A minibinder against a Chloroflexota histidine kinase

The target is a histidine kinase from Chloroflexota.

Target sequence: MTEVQEASVLVVEDNMDNMFVVVELLHHEVGVYFVDSTVTGYELFKMLDNKPNLTPHLILLDIQIPGEDGYTVLKRIRQHPRLTTTRVVAITANVMPQDVERATQAGFDGFIGKPINFERFPEQIKRILQGEAIWEAQ

Starting binder sequence: DSEIEDVERIVEALLKLFDNPDNEENRQQLIMLLRLLLRVMERIVRRKGDPDFPELKEEIEAIRRAAEKGDKETFEEEAEKFMRRLERQ

Backbone model:
């Protein structure tokens, strides 16, 4: 269980306007103080190399980043020695039941559909930080 | 003041979205950011306990109406007025 003001959340999103929305929601509606953001899974691992003390509690991973397989990124996250306790939640517009099942079987800790629901997102994040699995199409 | 800086960042993001009105994703982002801006402004006003609260509340409503009409120029003018008034507090 992690209090939101002590939580470290990392957002991986290649659309800068979407990234800004998510980061500001985390800050202002959820109350997360420690938010980092990057644009791809490749840049995520460069960020971890450059910030050896960065140990996020939660990664919000957009799995629809062009040119990048989000499931491959997840596998690399799971193999990273600093991220063994990090929860990884998929964010995606592909919310069909087979997409949810694929994300579950791949080992994501949760799934949030796009577009982000302004009213539900803060509660979704708080529940994730408390250890709950969220599997919600929106 | 970090509260004013937060408001300014959100306003700048909204102004950028006004410039690119043509796609549904930008409209969705605009709606979400506007709702966020209004909540942040209301929390700041409530926390300050200012005798000018009714006037700030009316400015918040003016900002909302301008944004909903797509009136970028009025939105920018009212948002700047709100931030200037907040700086004097």
């Amino acid at each position: 269980m992690t209090e939101v003001q002590e939580a470290s959340v990392l957002v991986v999103e290649d659309n800068m306007d979407n990234m800004f929305v998510v980061v500001e929601l985390l800050h202002h509606e959820v109350g997360v103080y420690f938010v980092d953001s990057t644009v791809t899974g490749y840049e995520l691992f460069k960020m971890l190399d450059n910030k050896p003390n960065l140990t996020p509690h939660l990664i919000l991973l957009d799995i629809q980043i062009p040119g990048e397989d989000g499931y491959t990124v997840l596998k690399r996250i799971r193999q990273h020695p600093r991220l063994t306790t990090t929860r990884v939640v998929a964010i995606t517009a592909n919310v069909m039941p087979q997409d949810v099942e694929r994300a579950t079987q791949a080992g994501f800790d949760g799934f949030i559909g796009k577009p982000i629901n302004f009213e539900r997102f803060p509660e979704q994040i708080k529940r994730i930080l408390q250890g709950e699995a969220i599997w919600e199409a929106q | 003041d970090s509260e004013i800086e937060d408001v300014e960042r959100i306003v700048e993001a909204l102004l950028k979205l006004f410039d690119n009105p043509d796609n549904e994703e930008n409209r969705q982002q605009l709606i979400m950011l506007l709702r966020l801006l209004l909540r942040v402004m209301e929390r700041i006003v409530r926390r300050k306990g200012d005798p000018d609260f009714p006037e700030l509340k009316e400015e918040i409503e003016a900002i909302r109406r301008a944004a909903e009409k797509g009136d970028k120029e009025t939105f920018e003018e009212e948002a700047e007025k709100f931030m200037r008034r907040l700086e004097r507090q």

All structures and outcomes described here are computed predictions, and none has been confirmed by experiment.

The first design is Q29K/R39F, with both substitutions in the binder's second helix. Gln29 lies against the target's Asp17 and Val21 and hydrogen-bonds to its Asn18, while Arg39 forms salt bridges with the target's Glu29 and Glu119 and touches its Phe118. The variant's predicted affinity for the target falls sharply, and the starting design is kept. No reliable bound arrangement emerges. Removing a positive charge from beside two carboxylates is a plausible cause, but the lysine may also contribute.

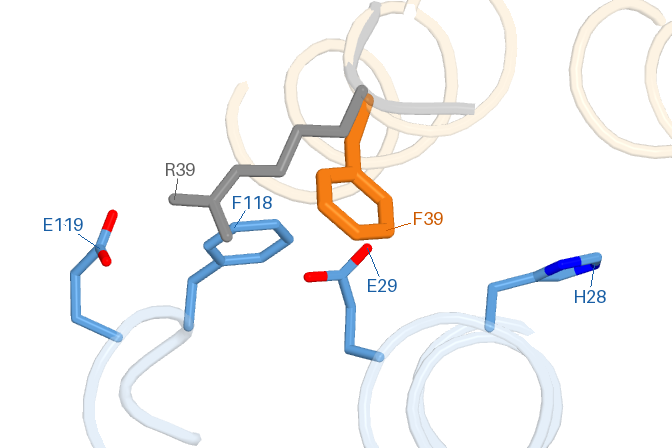
R39F laid onto the earlier design's pose, with the old side chain in gray, the new one in orange and target His28, Glu29, Phe118 and Glu119 in blue. Dashes in these pictures mark polar contacts in a single prediction; the text follows the consensus of the predictions, so the two can differ.

The next design, Q29L, changes only the glutamine that hydrogen-bonds to target Asn18. The predicted affinity conferred by Q29L exceeds that of the starting design, and the substitution is carried forward. Leucine gives up the hydrogen bond but rests against the target's Asp17, Asn18 and Val21. A surface hydrogen bond competes with water and often yields little, so covering the valine with a nonpolar side chain is probably worth more.

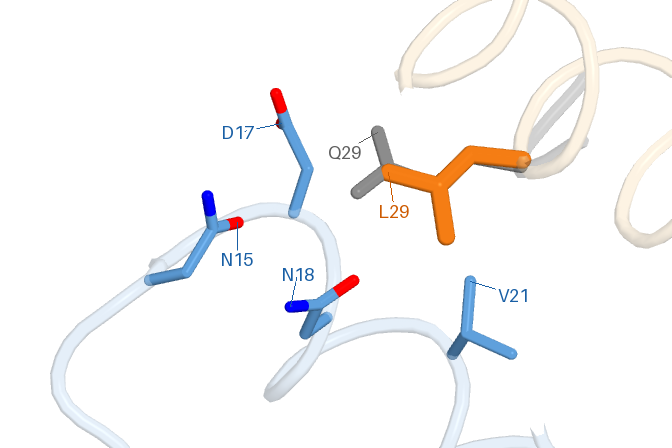
Q29L beside target Asn15, Asp17, Asn18 and Val21.

L17K/L36H replaces two binder leucines. Leu17, in the first helix, only grazes target Asp17, whereas Leu36, in the second, meets the target's Glu24, Glu29 and Phe118. If this pair is engineered into the binder, the target is expected to find it a far looser partner, so the Q29L design stands. The variant cannot be placed on the target with confidence. A polar ring at position 36 may be costly to bury, although its effect cannot be separated from the lysine's.

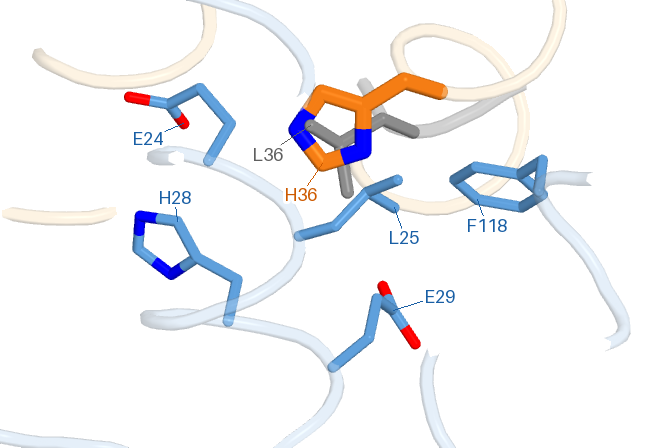
L36H among target Glu24, Leu25, His28, Glu29 and Phe118.

N26L/R43E alters the second helix at two distant points. Asn26 makes only glancing contact with target Asp17, while Arg43 hydrogen-bonds to the backbone of target His28 and pairs with target Glu29. The variant's computed affinity decreases greatly, and both substitutions are dropped. The binding geometry is uncertain, but the charge reversal is the likelier culprit, since it would set one carboxylate against another.

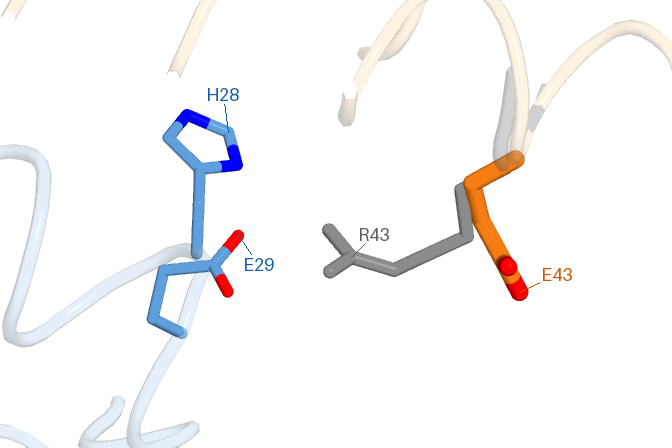
R43E superimposed on the earlier design's pose, near target His28 and Glu29.

L17I exchanges the binder leucine that brushes target Asp17 for its isomer. The modelled affinity conferred by L17I trails that of the best design so far by a wide margin, and leucine stays. Ile17 has no lasting contact with the target. Elsewhere, binder Leu29 loses target Val21 and binder Leu36 loses target Glu29. In the first helix, Ile10 reaches target Phe20, and Asp6 gains a hydrogen bond to target His28 but approaches the like charge of target Glu24. Branching next to the backbone may change how the helices sit, which would let a peripheral residue disturb the central contacts.

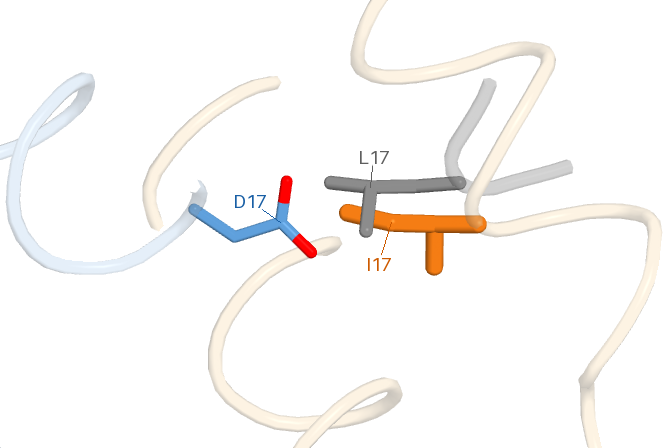
L17I with target Asp17.

M32T/R35K changes the middle of the second helix. Met32 contacts the target's Val21, Ile116 and Phe118, and Arg35 lies against that same phenylalanine while pairing with target Glu119. With these substitutions, the target is predicted to find the binder a much tighter partner, and this becomes the best design so far. Thr32 hydrogen-bonds to the backbone of target Ile116 and still touches Phe118. Lys35 keeps the arginine's contacts and also lies along Glu119. New contacts join binder Leu17, Gln28 and Leu36 to target Asp17, Pro115 and Leu25, respectively. The smaller side chains may let the helix settle closer, though neither can be credited alone.

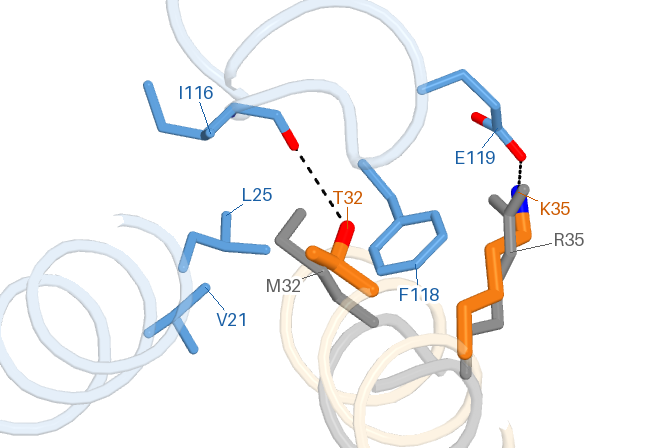
M32T/R35K with target Val21, Leu25, Ile116, Phe118 and Glu119.

L17F/K35W puts aromatic rings in place of Leu17, which now rests on target Asp17, and Lys35, which meets target Phe118 and Glu119. The variant's predicted affinity drops steeply, and it is set aside. Phe17 keeps the leucine's contact, and Trp35 spreads over the target's Glu29, Phe118 and Glu119 but cannot form a salt bridge. Binder Ile31 and Arg39 gain contacts, yet Thr32 loses its hydrogen bond, Gln28 leaves target Pro115 and Leu29 leaves target Asn18. The added bulk may unseat the helix, compounding the loss of charge.

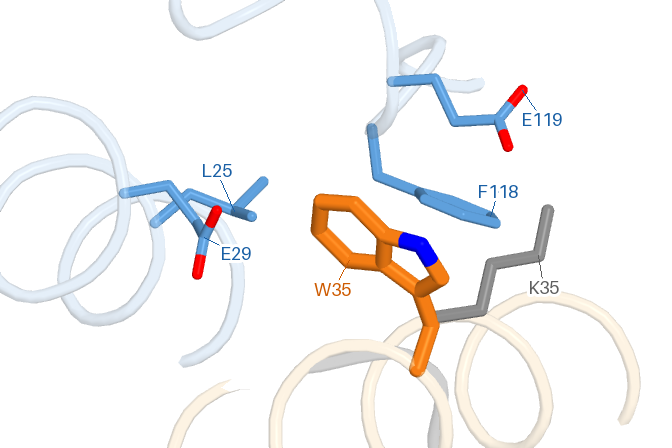
K35W beside target Leu25, Glu29, Phe118 and Glu119.

L36M replaces the binder leucine that now sits among the target's Glu24, Leu25, Glu29 and Phe118. The affinity computed for L36M falls far short of that of the best design so far, and leucine is retained. Methionine keeps these contacts except the one with Glu29, and binder Leu17 parts from target Asp17. Such modest changes do not fully explain so large a loss, but the site may prefer a compact, branched side chain to a flexible one.

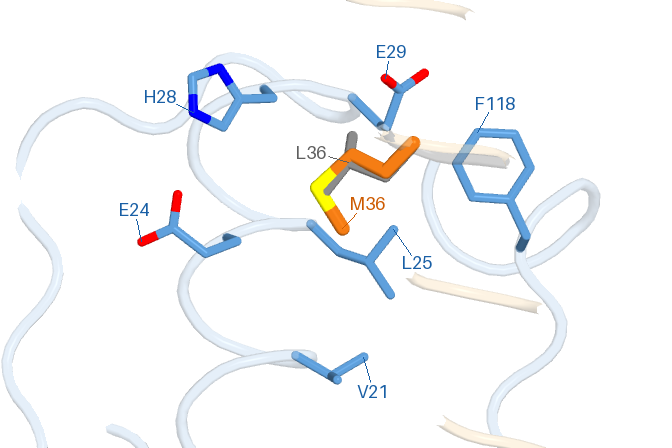
L36M among target Val21, Glu24, Leu25, His28, Glu29 and Phe118.

D1S/N20G changes two binder loop residues, neither in steady contact with the target. If both substitutions are made, the target is expected to find the binder a tighter partner, and both are carried forward. The new residues also make no steady contact, and binder Arg9 ceases to touch target Phe20, so the contacts do not explain the gain. Glycine might ease the turn between the helices, or removing a negative charge might suit an acidic target.

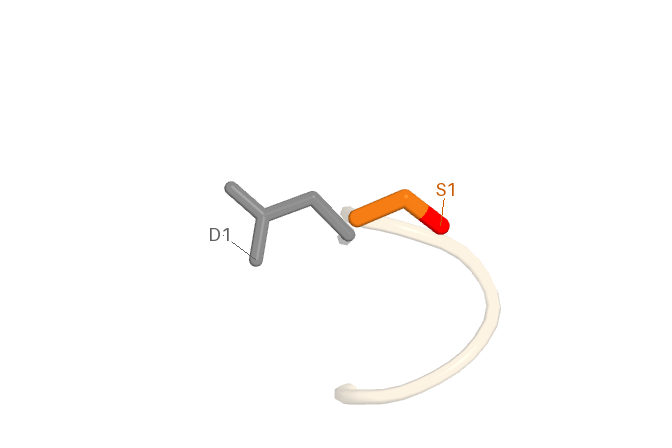
D1S, with no target residue near enough to be drawn.

D6T/L29Q replaces binder Asp6, which leans on target His28, and restores glutamine where Leu29 covers the target's Asp17, Asn18 and Val21. The variant's modelled affinity decreases greatly, and neither substitution is kept. Thr6 touches His28 and hydrogen-bonds to it, while Gln29 bonds to Asn18 but loses the leucine's packing. The result agrees with the earlier preference for leucine at position 29, although threonine may share the blame.

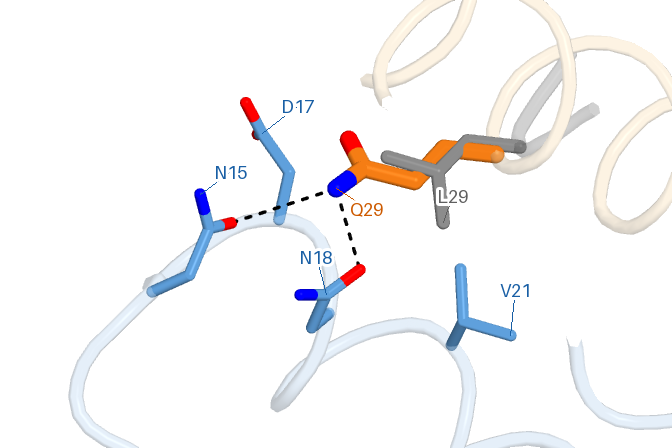
L29Q beside target Asn15, Asp17, Asn18 and Val21.

I10L/L36V exchanges branched aliphatic residues in both helices. Ile10 skims the target's Phe20 and Glu24, and Leu36 contacts its Glu24, Leu25, Glu29 and Phe118. The predicted affinity conferred by the pair roughly equals that of the best design so far, which stays in place. Leu10 settles against target Glu24, and Val36 touches the target's Leu25, His28 and Phe118. Binder Arg9, Thr32 and Leu33 pick up contacts with target Phe20, Leu25 and Glu24, respectively. These additions may offset the smaller side chain at position 36, but whether valine is tolerated without Leu10 is unknown.

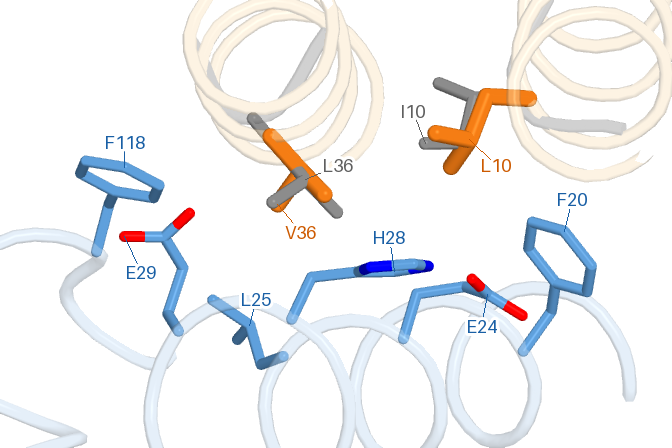
I10L/L36V with target Phe20, Glu24, Leu25, His28, Glu29 and Phe118.

R9L/L36A replaces Arg9, the salt-bridge partner of target Glu24, together with the leucine beside target Leu25 and Phe118. With this pair built in, the target is predicted to find the binder a far looser partner, and the design is discarded. No dependable complex is obtained. Alanine probably leaves the site underfilled, and leucine cannot pair with a carboxylate, so either change could be responsible.

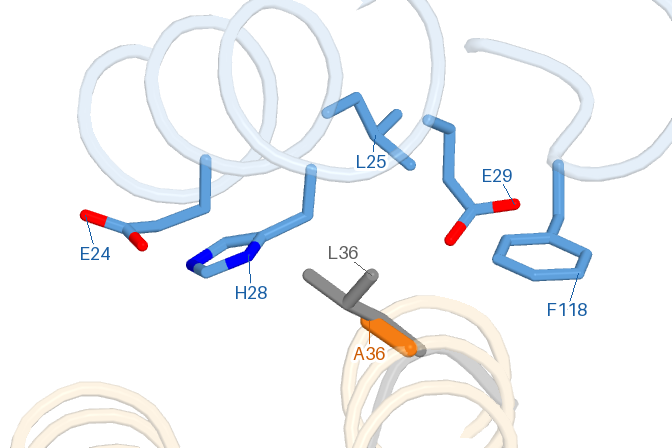
L36A overlaid on the earlier design's pose, among target Glu24, Leu25, His28, Glu29 and Phe118.

R9M/V40S again changes the arginine paired with target Glu24, this time along with binder Val40, which rests on target His28. The variant's computed affinity falls sharply, leaving the best design so far unchanged. Its position on the target is too uncertain to assign contacts. Both designs lacking Arg9 fare poorly, which suggests that the salt bridge matters, but each has a second substitution, and here serine would remove nonpolar cover from the histidine.

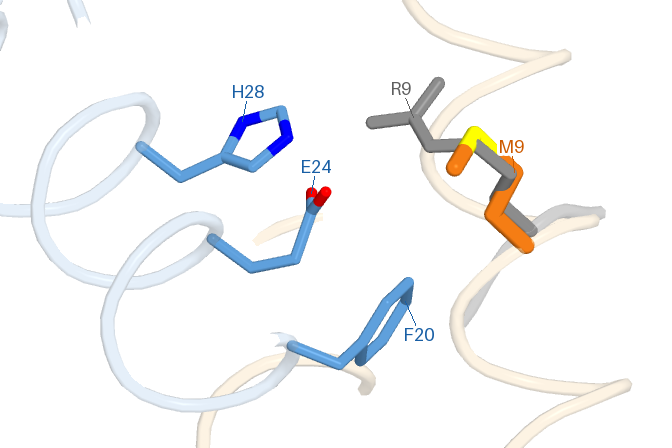
R9M laid onto the earlier design's pose, near target Phe20, Glu24 and His28.

I10V/L29K shortens Ile10, at the fringe of target Phe20 and Glu24, and puts a charge where Leu29 meets the target's Asp17, Asn18 and Val21. The predicted affinity conferred by the pair lags far behind that of the best design so far, and it is not adopted. Val10 remains marginal, while Lys29 keeps the leucine's contacts and adds hydrogen bonds to target Asn15 and Asn18. Binder Arg9 regains target Phe20, but Leu36 loses target Leu25. Partly burying a charge beside Val21 may cost more than the hydrogen bonds return, though the smaller residue at position 10 could also loosen the binder's own packing.

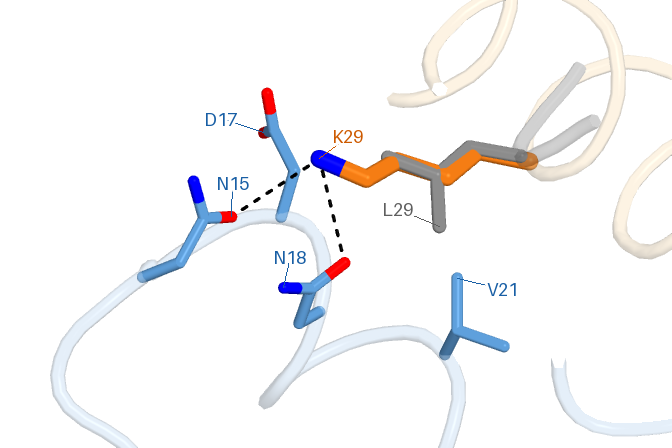
L29K beside target Asn15, Asp17, Asn18 and Val21.

R43G removes the side chain that bonds to the backbone of target His28 and pairs with target Glu29. If R43G is engineered into the binder, the target is expected to find it a looser partner, so arginine stays. Glycine makes no stable contact, although binder Arg39 now lies against Glu29. The lost polar interactions probably account for the decline, perhaps aided by glycine's low helix propensity.

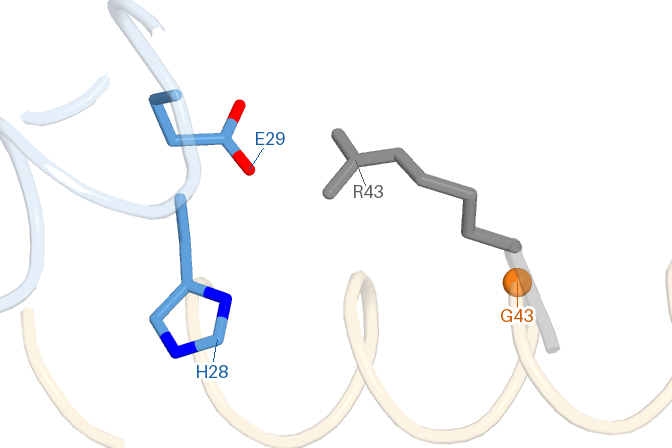
R43G with target His28 and Glu29.

R43Q replaces the same arginine, the partner of target His28 and Glu29, with a neutral polar residue. The variant's predicted affinity decreases, and arginine is again retained. Gln43 scarcely reaches Glu29 and makes no bond to the His28 backbone. Because glutamine is comfortable in a helix, the results at this position point to a need for arginine's reach and positive charge.

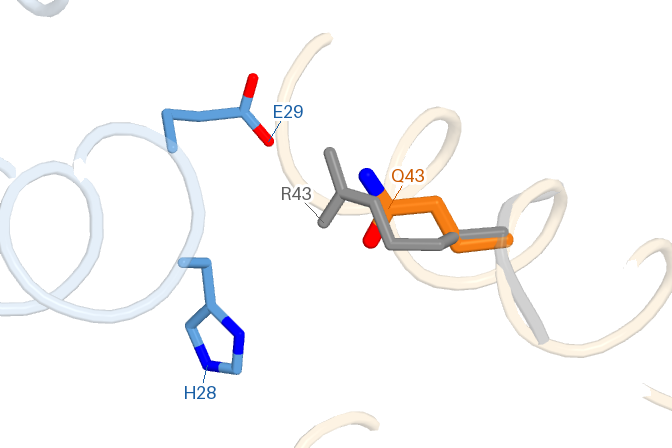
R43Q with target His28 and Glu29.

The best design overall is D1S/N20G/Q29L/M32T/R35K. Its complex is modelled with confidence, and its predicted affinity is far above that of the starting binder.

Final binder sequence: SSEIEDVERIVEALLKLFDGPDNEENRQLLITLLKLLLRVMERIVRRKGDPDFPELKEEIEAIRRAAEKGDKETFEEEAEKFMRRLERQ

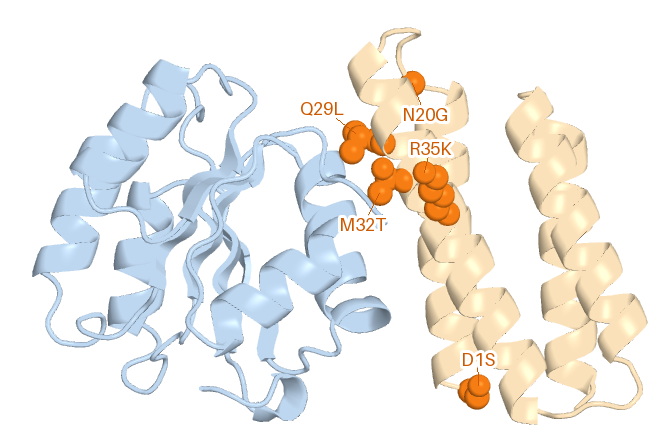
The whole final complex, with the target in pale blue, the binder in pale orange and the side chains that differ from the start as orange spheres.

The predictions favor a binder whose second helix lays compact side chains across the target's Phe20, Val21, Leu25 and Phe118. Leucine is preferred to glutamine at binder position 29 and to methionine at 36, where valine is tolerated alongside I10L. Leu33 and Val40 extend this surface, with Ala13 and Leu17 from the first helix. Thr32 and Lys35 are favored as a pair against the target loop bearing Phe118, although the threonine's backbone hydrogen bond is not seen in the final complex.

Around this center, the predictions favor positive charges facing the target's glutamates: binder Arg9 with Glu24, Lys35 with Glu119, and Arg39 and Arg43 with Glu29. Only Arg43 is supported by single substitutions. The clearest changes to avoid are isoleucine at 17, methionine at 36 and the loss of Arg43. Paired substitutions also argue, less directly, against aromatic rings in place of the basic residues, lysine at 29, and histidine or alanine at 36.